A nanobody against a DUF3791 domain-containing protein

The nanobody covered a largely hydrophobic, helical surface of a DUF3791 domain-containing protein from Bacteroidales, bordered by a connecting loop and the start of the chain. All structures and binding outcomes here came from computer prediction, and nothing was measured.

Target sequence: MLPYLVELTREERILGFVATSIETLSRRLNRPYIEVYAAMKESGALQYMVDCYEPLHTQSREYVDDSILEFIHNRNISI

Starting nanobody: QVQLQESGGGLVQAGGSLRLSCAASGRTDGVGRMGWFRQAPGKEREFVAAVILIFGVTYYADSVKGRFTISRDNAKNTVFLQMNSLKPEDTAVYYCAGWEGLGFDFSREAADYWGKGTQVTVSS

Structure prediction before any mutation:
Amino acid sequence: MLPYLVELTREERILGFVATSIETLSRRLNRPYIEVYAAMKESGALQYMVDCYEPLHTQSREYVDDSILEFIHNRNISI
Amino acid sequence: QVQLQESGGGLVQAGGSLRLSCAASGRTDGVGRMGWFRQAPGKEREFVAAVILIFGVTYYADSVKGRFTISRDNAKNTVFLQMNSLKPEDTAVYYCAGWEGLGFDFSREAADYWGKGTQVTVSS
């Protein structure tokens, strides 16, 4: 059964959504996962993604990533 | 590119404990997940445990839940497997595995990097 998940909980889907965003932002910014994750956590962008998961995860990857970066930069966190 | 080196294997009596280590070196920035498989003689390599490094989220095979604990030290690019209440059926070569990225596919087939393995022998 492990490592194969037959059905994902909402928390697991949100974790996957966050993980994908870290991967794409890491590639776009040429920054390690840990730096991107730290900026998302410190800015509150991570909580924003959790709170708004339902409407946000259906948007384009570009829209999501732009929204996260804008969220981070509006709080004066350099990334 | 990425090298994985296991250590900590050995001979132990049933009921005993061992702690395995796996150190990653090379271009480790893309390695988002690490874990352990094991292979007993005549059997296929089977999943034991894994961790998504930045989140600290862990997964275990049913056969080891409650007895084994995976942990990590991200500063040293190292994961550990604390093995308690060891049984003869835990006897195997234990392999460290690494996966690029942060997904949930911890299958043997998806692993990008493998260590050479460390022998664990549990005598009755």

Numbering runs sequentially along each chain, not by an antibody scheme. The binder's CDR2 and CDR3 loops lay across target L15, A19, I22, Y33 and Y37, with CDR1 at the edge.

The first mutant combined D29N, G30P, G32K and F106A. Binder D29, G30 and G32 had grazed target Y33, while F106 had no lasting contact. The modelled interface deteriorated sharply, and no reliable pose remained. Replacing flexible glycines may have distorted CDR1.

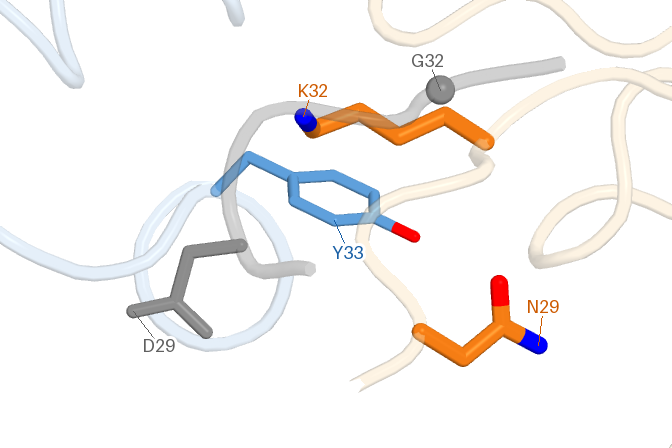
Binder edits G32K and D29N are shown near target Y33, with old side chains gray, new ones orange and target residues blue. The close-ups each come from a single predicted structure, whose polar contacts are dashed; the text counts only contacts that most of the models share.

The next mutant paired G32E, beside target Y33, with F104Y, whose original ring rested on target L15 and G16. It was predicted to be very harmful, leaving the binder's placement uncertain. Burying a new charge or hydroxyl could have been costly.

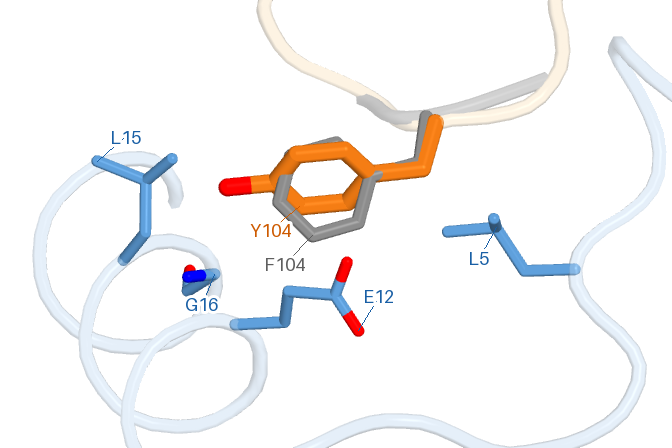
F104Y is overlaid on the earlier pose beside target E12, L15 and G16.

I54L, G101V, F106W and E109R came together. Binder I54 had nestled against target I22, Y33, I34 and Y37, G101 had brushed E23 and Y33, and the others had no consistent partner. The modelled interaction got much weaker, with no dependable pose to explain why. The starting design stayed.

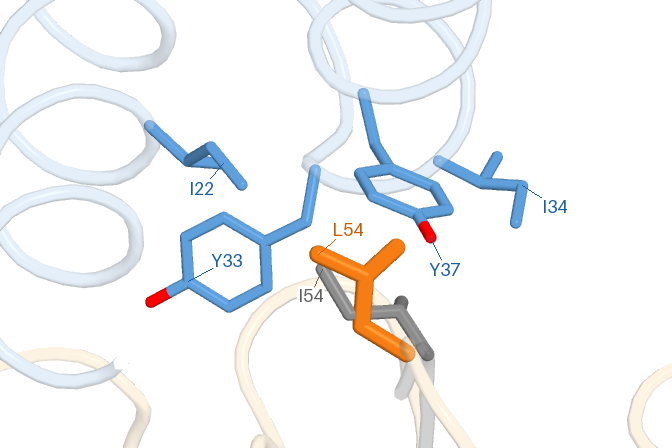
I54L is placed on the earlier pose among target I22, Y33, I34 and Y37.

G30I and I54V changed a glycine skimming target Y33 and that same nestled isoleucine. The pair was expected to help and became the best design so far. Binder V54 kept target Y33, I34 and Y37 but lost I22, while I30 still only skimmed Y33. Valine may have fitted more easily while preserving isoleucine's branching near the backbone, though neither edit was tested alone.

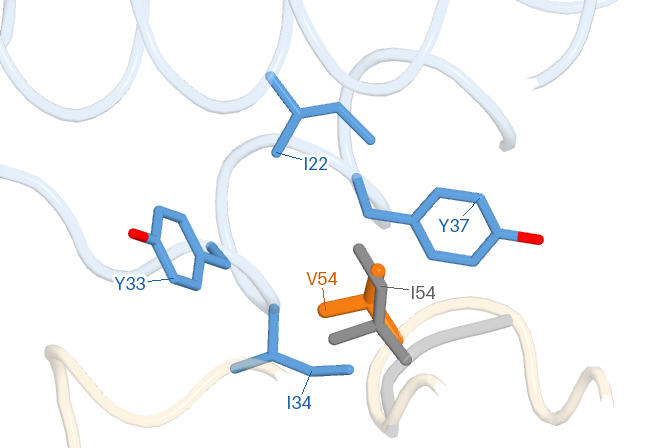
I54V is shown with target I22, Y33, I34 and Y37.

Onto that design went D29S, Y59V, L102A and F106Y. Binder L102 had lain against target A19, I22, E23 and Y33, its backbone hydrogen-bonded to E23. D29 and Y59 had grazed target Y33 and L15 respectively, and F106 lacked a steady partner. The set was predicted to destabilize the complex severely. No clear pose emerged, perhaps because alanine left leucine's space unfilled.

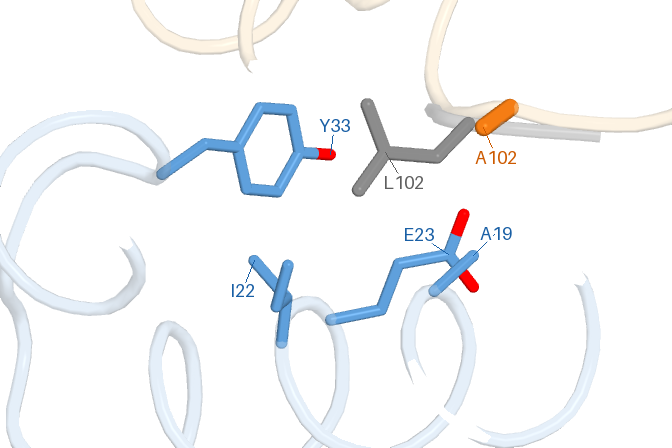
L102A is overlaid on the earlier pose at target A19, I22, E23 and Y33.

V31F, at a light contact with target Y33, was tried with F104Y, over target L15 and G16. Together they were expected to hurt badly, and the binder found no settled position. Tyrosine at 104 had now accompanied two setbacks, suggesting that its hydroxyl suited this nonpolar patch poorly.

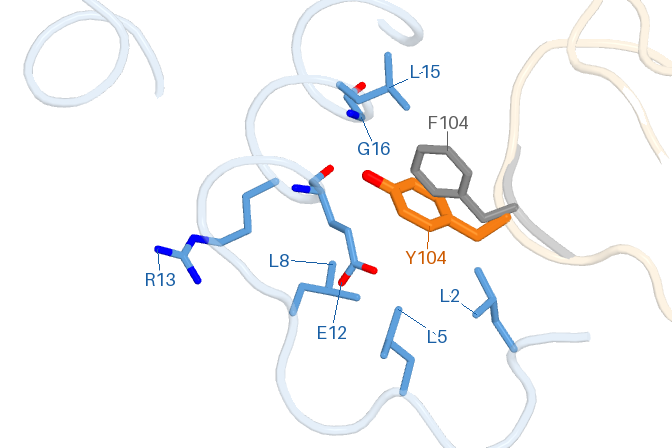
F104Y is set on the earlier pose near target L2, L5, L15 and G16.

I30N and F55L altered a residue at the fringe of target Y33 and a ring spanning target L15, V18, A19, I22 and Y37. The modelled interface improved, and both edits were carried forward. Binder N30 stayed marginal, and L55 retained only A19 and Y37. The contacts did not explain the gain, although a smaller side chain might have eased crowding.

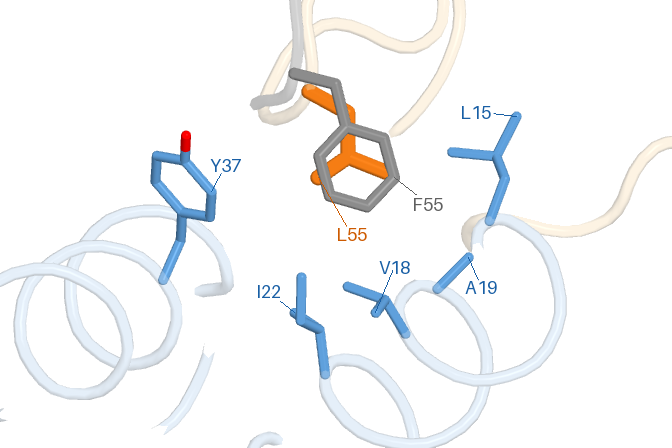
F55L is shown against target L15, V18, A19, I22 and Y37.

Y59T and L102F replaced a tyrosine brushing target L15 and the leucine seated on target A19, I22, E23 and Y33. This mutant was predicted to be highly harmful and gave no trustworthy pose. A rigid ring may have been too bulky for leucine's site.

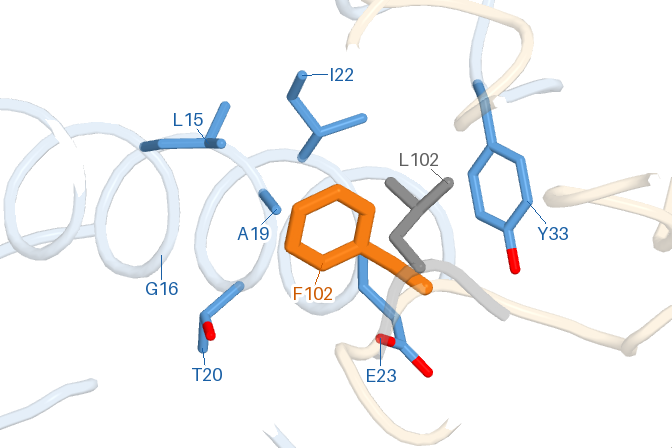
L102F is laid onto the earlier pose near target A19, I22, E23 and Y33.

L55F and F104W enlarged residues that touched target A19 and Y37, and L15 and G16, respectively. The modelled interaction became far weaker, with no convincing placement. The larger rings might have competed for room around target L15.

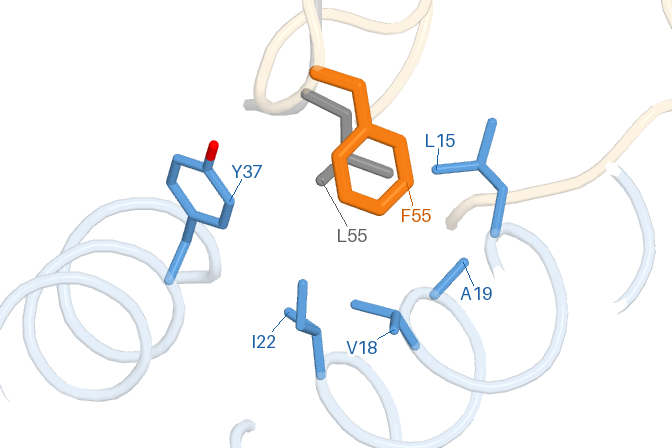
L55F appears beside target L15, V18, A19, I22 and Y37.

L55A trimmed the leucine on target A19 and Y37, while Y59W enlarged the ring just reaching target L15. A large destabilization was predicted, and the pose became uncertain. Alanine may have been too short to reach the helices, or tryptophan too large to fit.

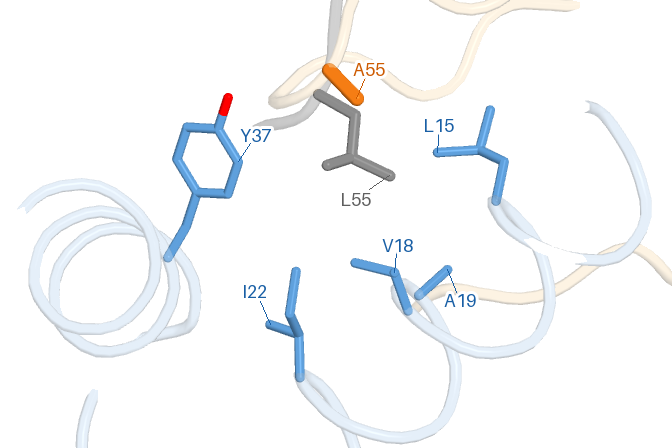
L55A is drawn with target L15, A19, I22 and Y37.

Another mutant joined L55F, again at target A19 and Y37, to V57L, where valine leaned on target L15. These edits were expected to hurt and were dropped. Binder F55 regained target L15, V18 and I22, L57 kept L15, and D29 picked up P32. Broader contact thus did not ensure a better prediction, possibly because the added bulk strained the fit.

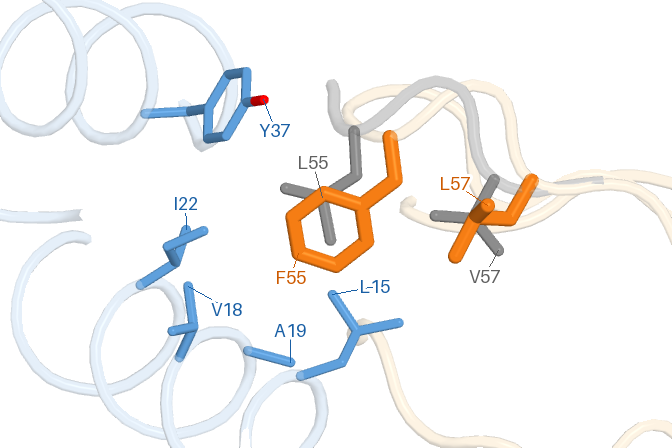
L55F and V57L are shown with target L15, V18, A19, I22 and Y37.

D29F alone replaced an aspartate that scarcely reached target P32 and Y33. The modelled interaction got stronger, making this the best design so far. Binder F29 settled against R31 and P32 in the target's loop. Its flat ring probably matched the proline and the long arginine side chain better than a small, water-loving carboxylate had.

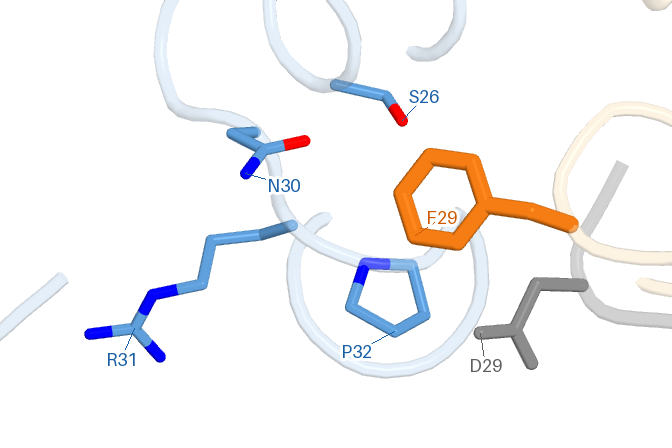
D29F is shown beside target S26, N30, R31 and P32.

G32R, V57I, G101P and F104L followed. Binder G32 had grazed target Y33, V57 had touched L15, G101 had hydrogen-bonded through its backbone to Y33, and F104 had covered L15, G16 and A19. The modelled interface deteriorated greatly, leaving no credible pose. Proline restricts the backbone and lacks an amide hydrogen, so it may have disrupted the bond to Y33.

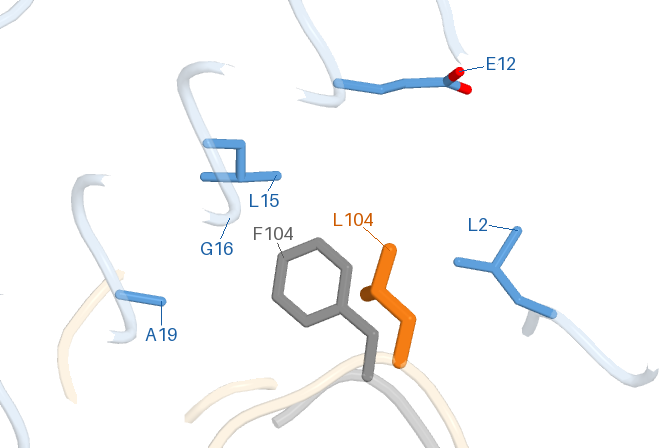
F104L is overlaid on the earlier pose near target L2, L15, G16 and A19.

F29S and V54Y changed the ring on target R31 and P32 and the valine on target Y33, I34 and Y37. They were predicted to be very harmful, and the binder could not be placed reliably. Serine probably gave up the loop contact, while tyrosine may have overfilled valine's site.

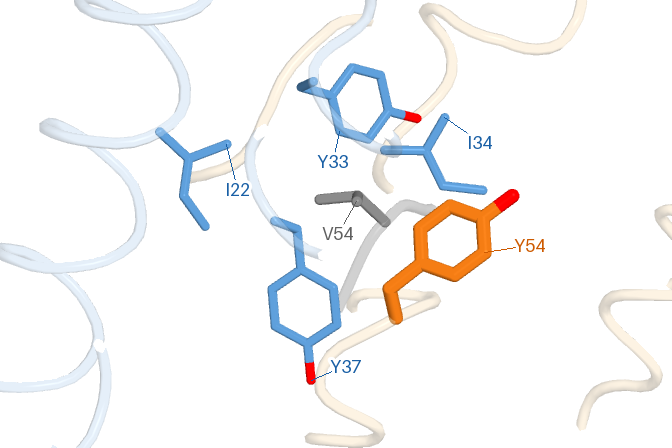
V54Y appears among target I22, Y33, I34 and Y37.

F29H exchanged the ring on target R31 and P32 for a smaller, more polar one. The edit was expected to hurt. Histidine lost that packing and only brushed target Y33, suggesting that aromatic character alone was insufficient.

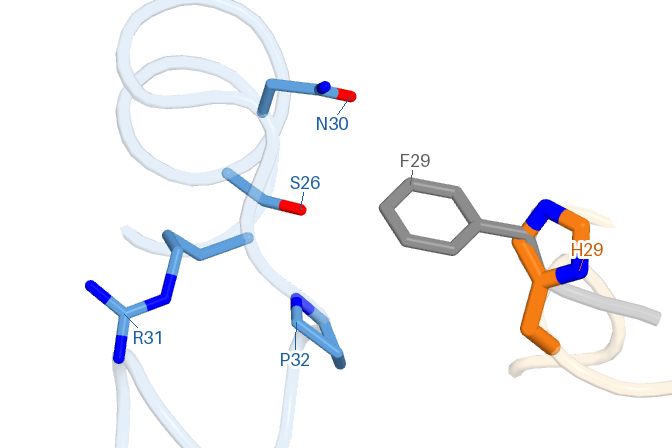
F29H is drawn near target S26, N30, R31 and P32.

F29L swapped the same ring, on target R31 and P32, for an aliphatic side chain. The modelled interaction got weaker, so F29 stayed. Leucine held P32 but not R31, suggesting that phenylalanine's breadth mattered as well as its hydrophobicity.

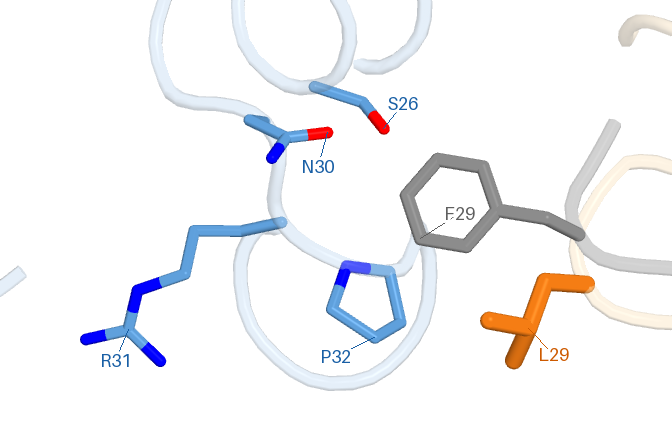
F29L is shown with target S26, N30, R31 and P32.

N30R, V57T, G103S and F104L were made together. Binder N30 and G103 had lightly touched target Y33 and E23 respectively, V57 had rested on L15, and F104 on L15, G16 and A19. The combination was predicted to stabilize the complex and was kept. Binder R30 hydrogen-bonded to the side chain and backbone of target S26, and through its own backbone to Y33. It also lay against target R27 despite their like charges. Binder L104 shifted to target L2, L55 lost A19, and T57 and S103 only grazed L15 and E23. The new hydrogen bonds may have outweighed the lost packing, but no edit was isolated.

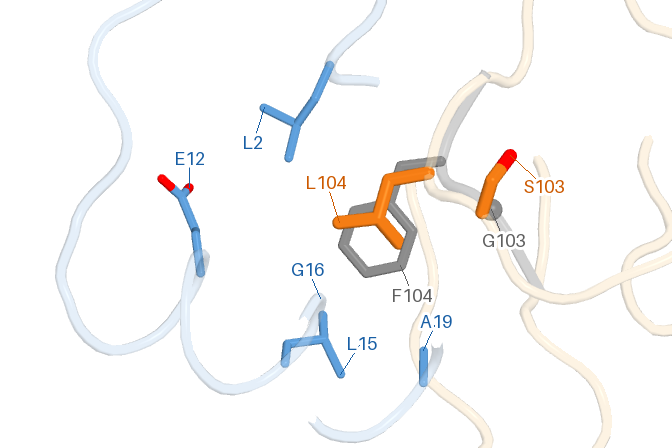
F104L and G103S are shown near target L2, L15, G16 and A19.

R30N, L55F, W99L and L102F then altered the arginine bonded to target S26 and Y33, the leucine on Y37, a tryptophan without lasting contact, and the leucine on A19, I22, E23 and Y33. The modelled interface deteriorated severely, with no secure pose. Lost hydrogen bonds and crowding by the new rings were both plausible causes.

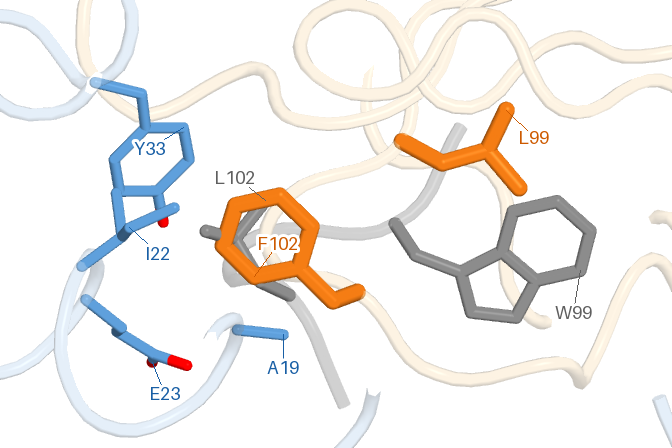
L102F and W99L are drawn with target A19, I22, E23 and Y33.

The best design overall carried D29F, G30R, I54V, F55L, V57T, G103S and F104L. Its interface was modelled with confidence, and its predicted interaction was far stronger than the starting design's.

Final nanobody: QVQLQESGGGLVQAGGSLRLSCAASGRTFRVGRMGWFRQAPGKEREFVAAVILVLGTTYYADSVKGRFTISRDNAKNTVFLQMNSLKPEDTAVYYCAGWEGLSLDFSREAADYWGKGTQVTVSS

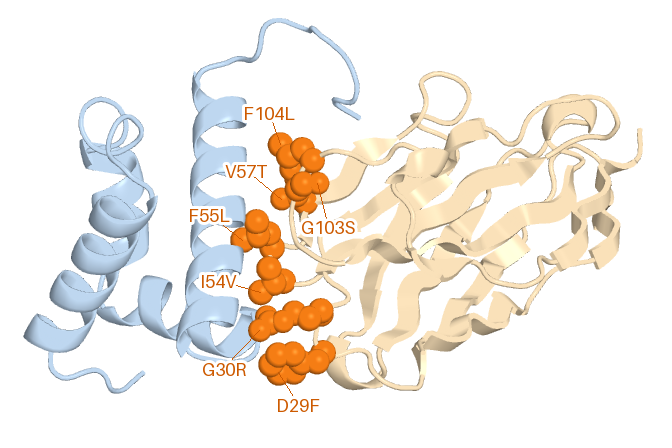
The final complex is shown with the target pale blue, the binder pale orange and side chains changed from the start as orange spheres.

Against this target, the predictions favored moderate aliphatic side chains on the helices: binder V54 on target Y33, I34 and Y37, L55 on Y37, and L102 on A19, I22, E23 and Y33. Backbone hydrogen bonds from binder G101 and L102 to target Y33 and E23 supported that core. Around it, they favored a broad nonpolar ring at binder 29 for target R31 and P32, the only preference isolated by single edits, and a long hydrogen-bond donor at 30 for S26. Binder L104 covered target L2, while F47 and F106 met M1. The predictions argued against smaller or polar residues at 29 and, less certainly because those edits came in groups, against rings at 54, 55 or 102, alanine at 55 or 102, tyrosine or tryptophan at 104, and replacing the glycines at 32 and 101.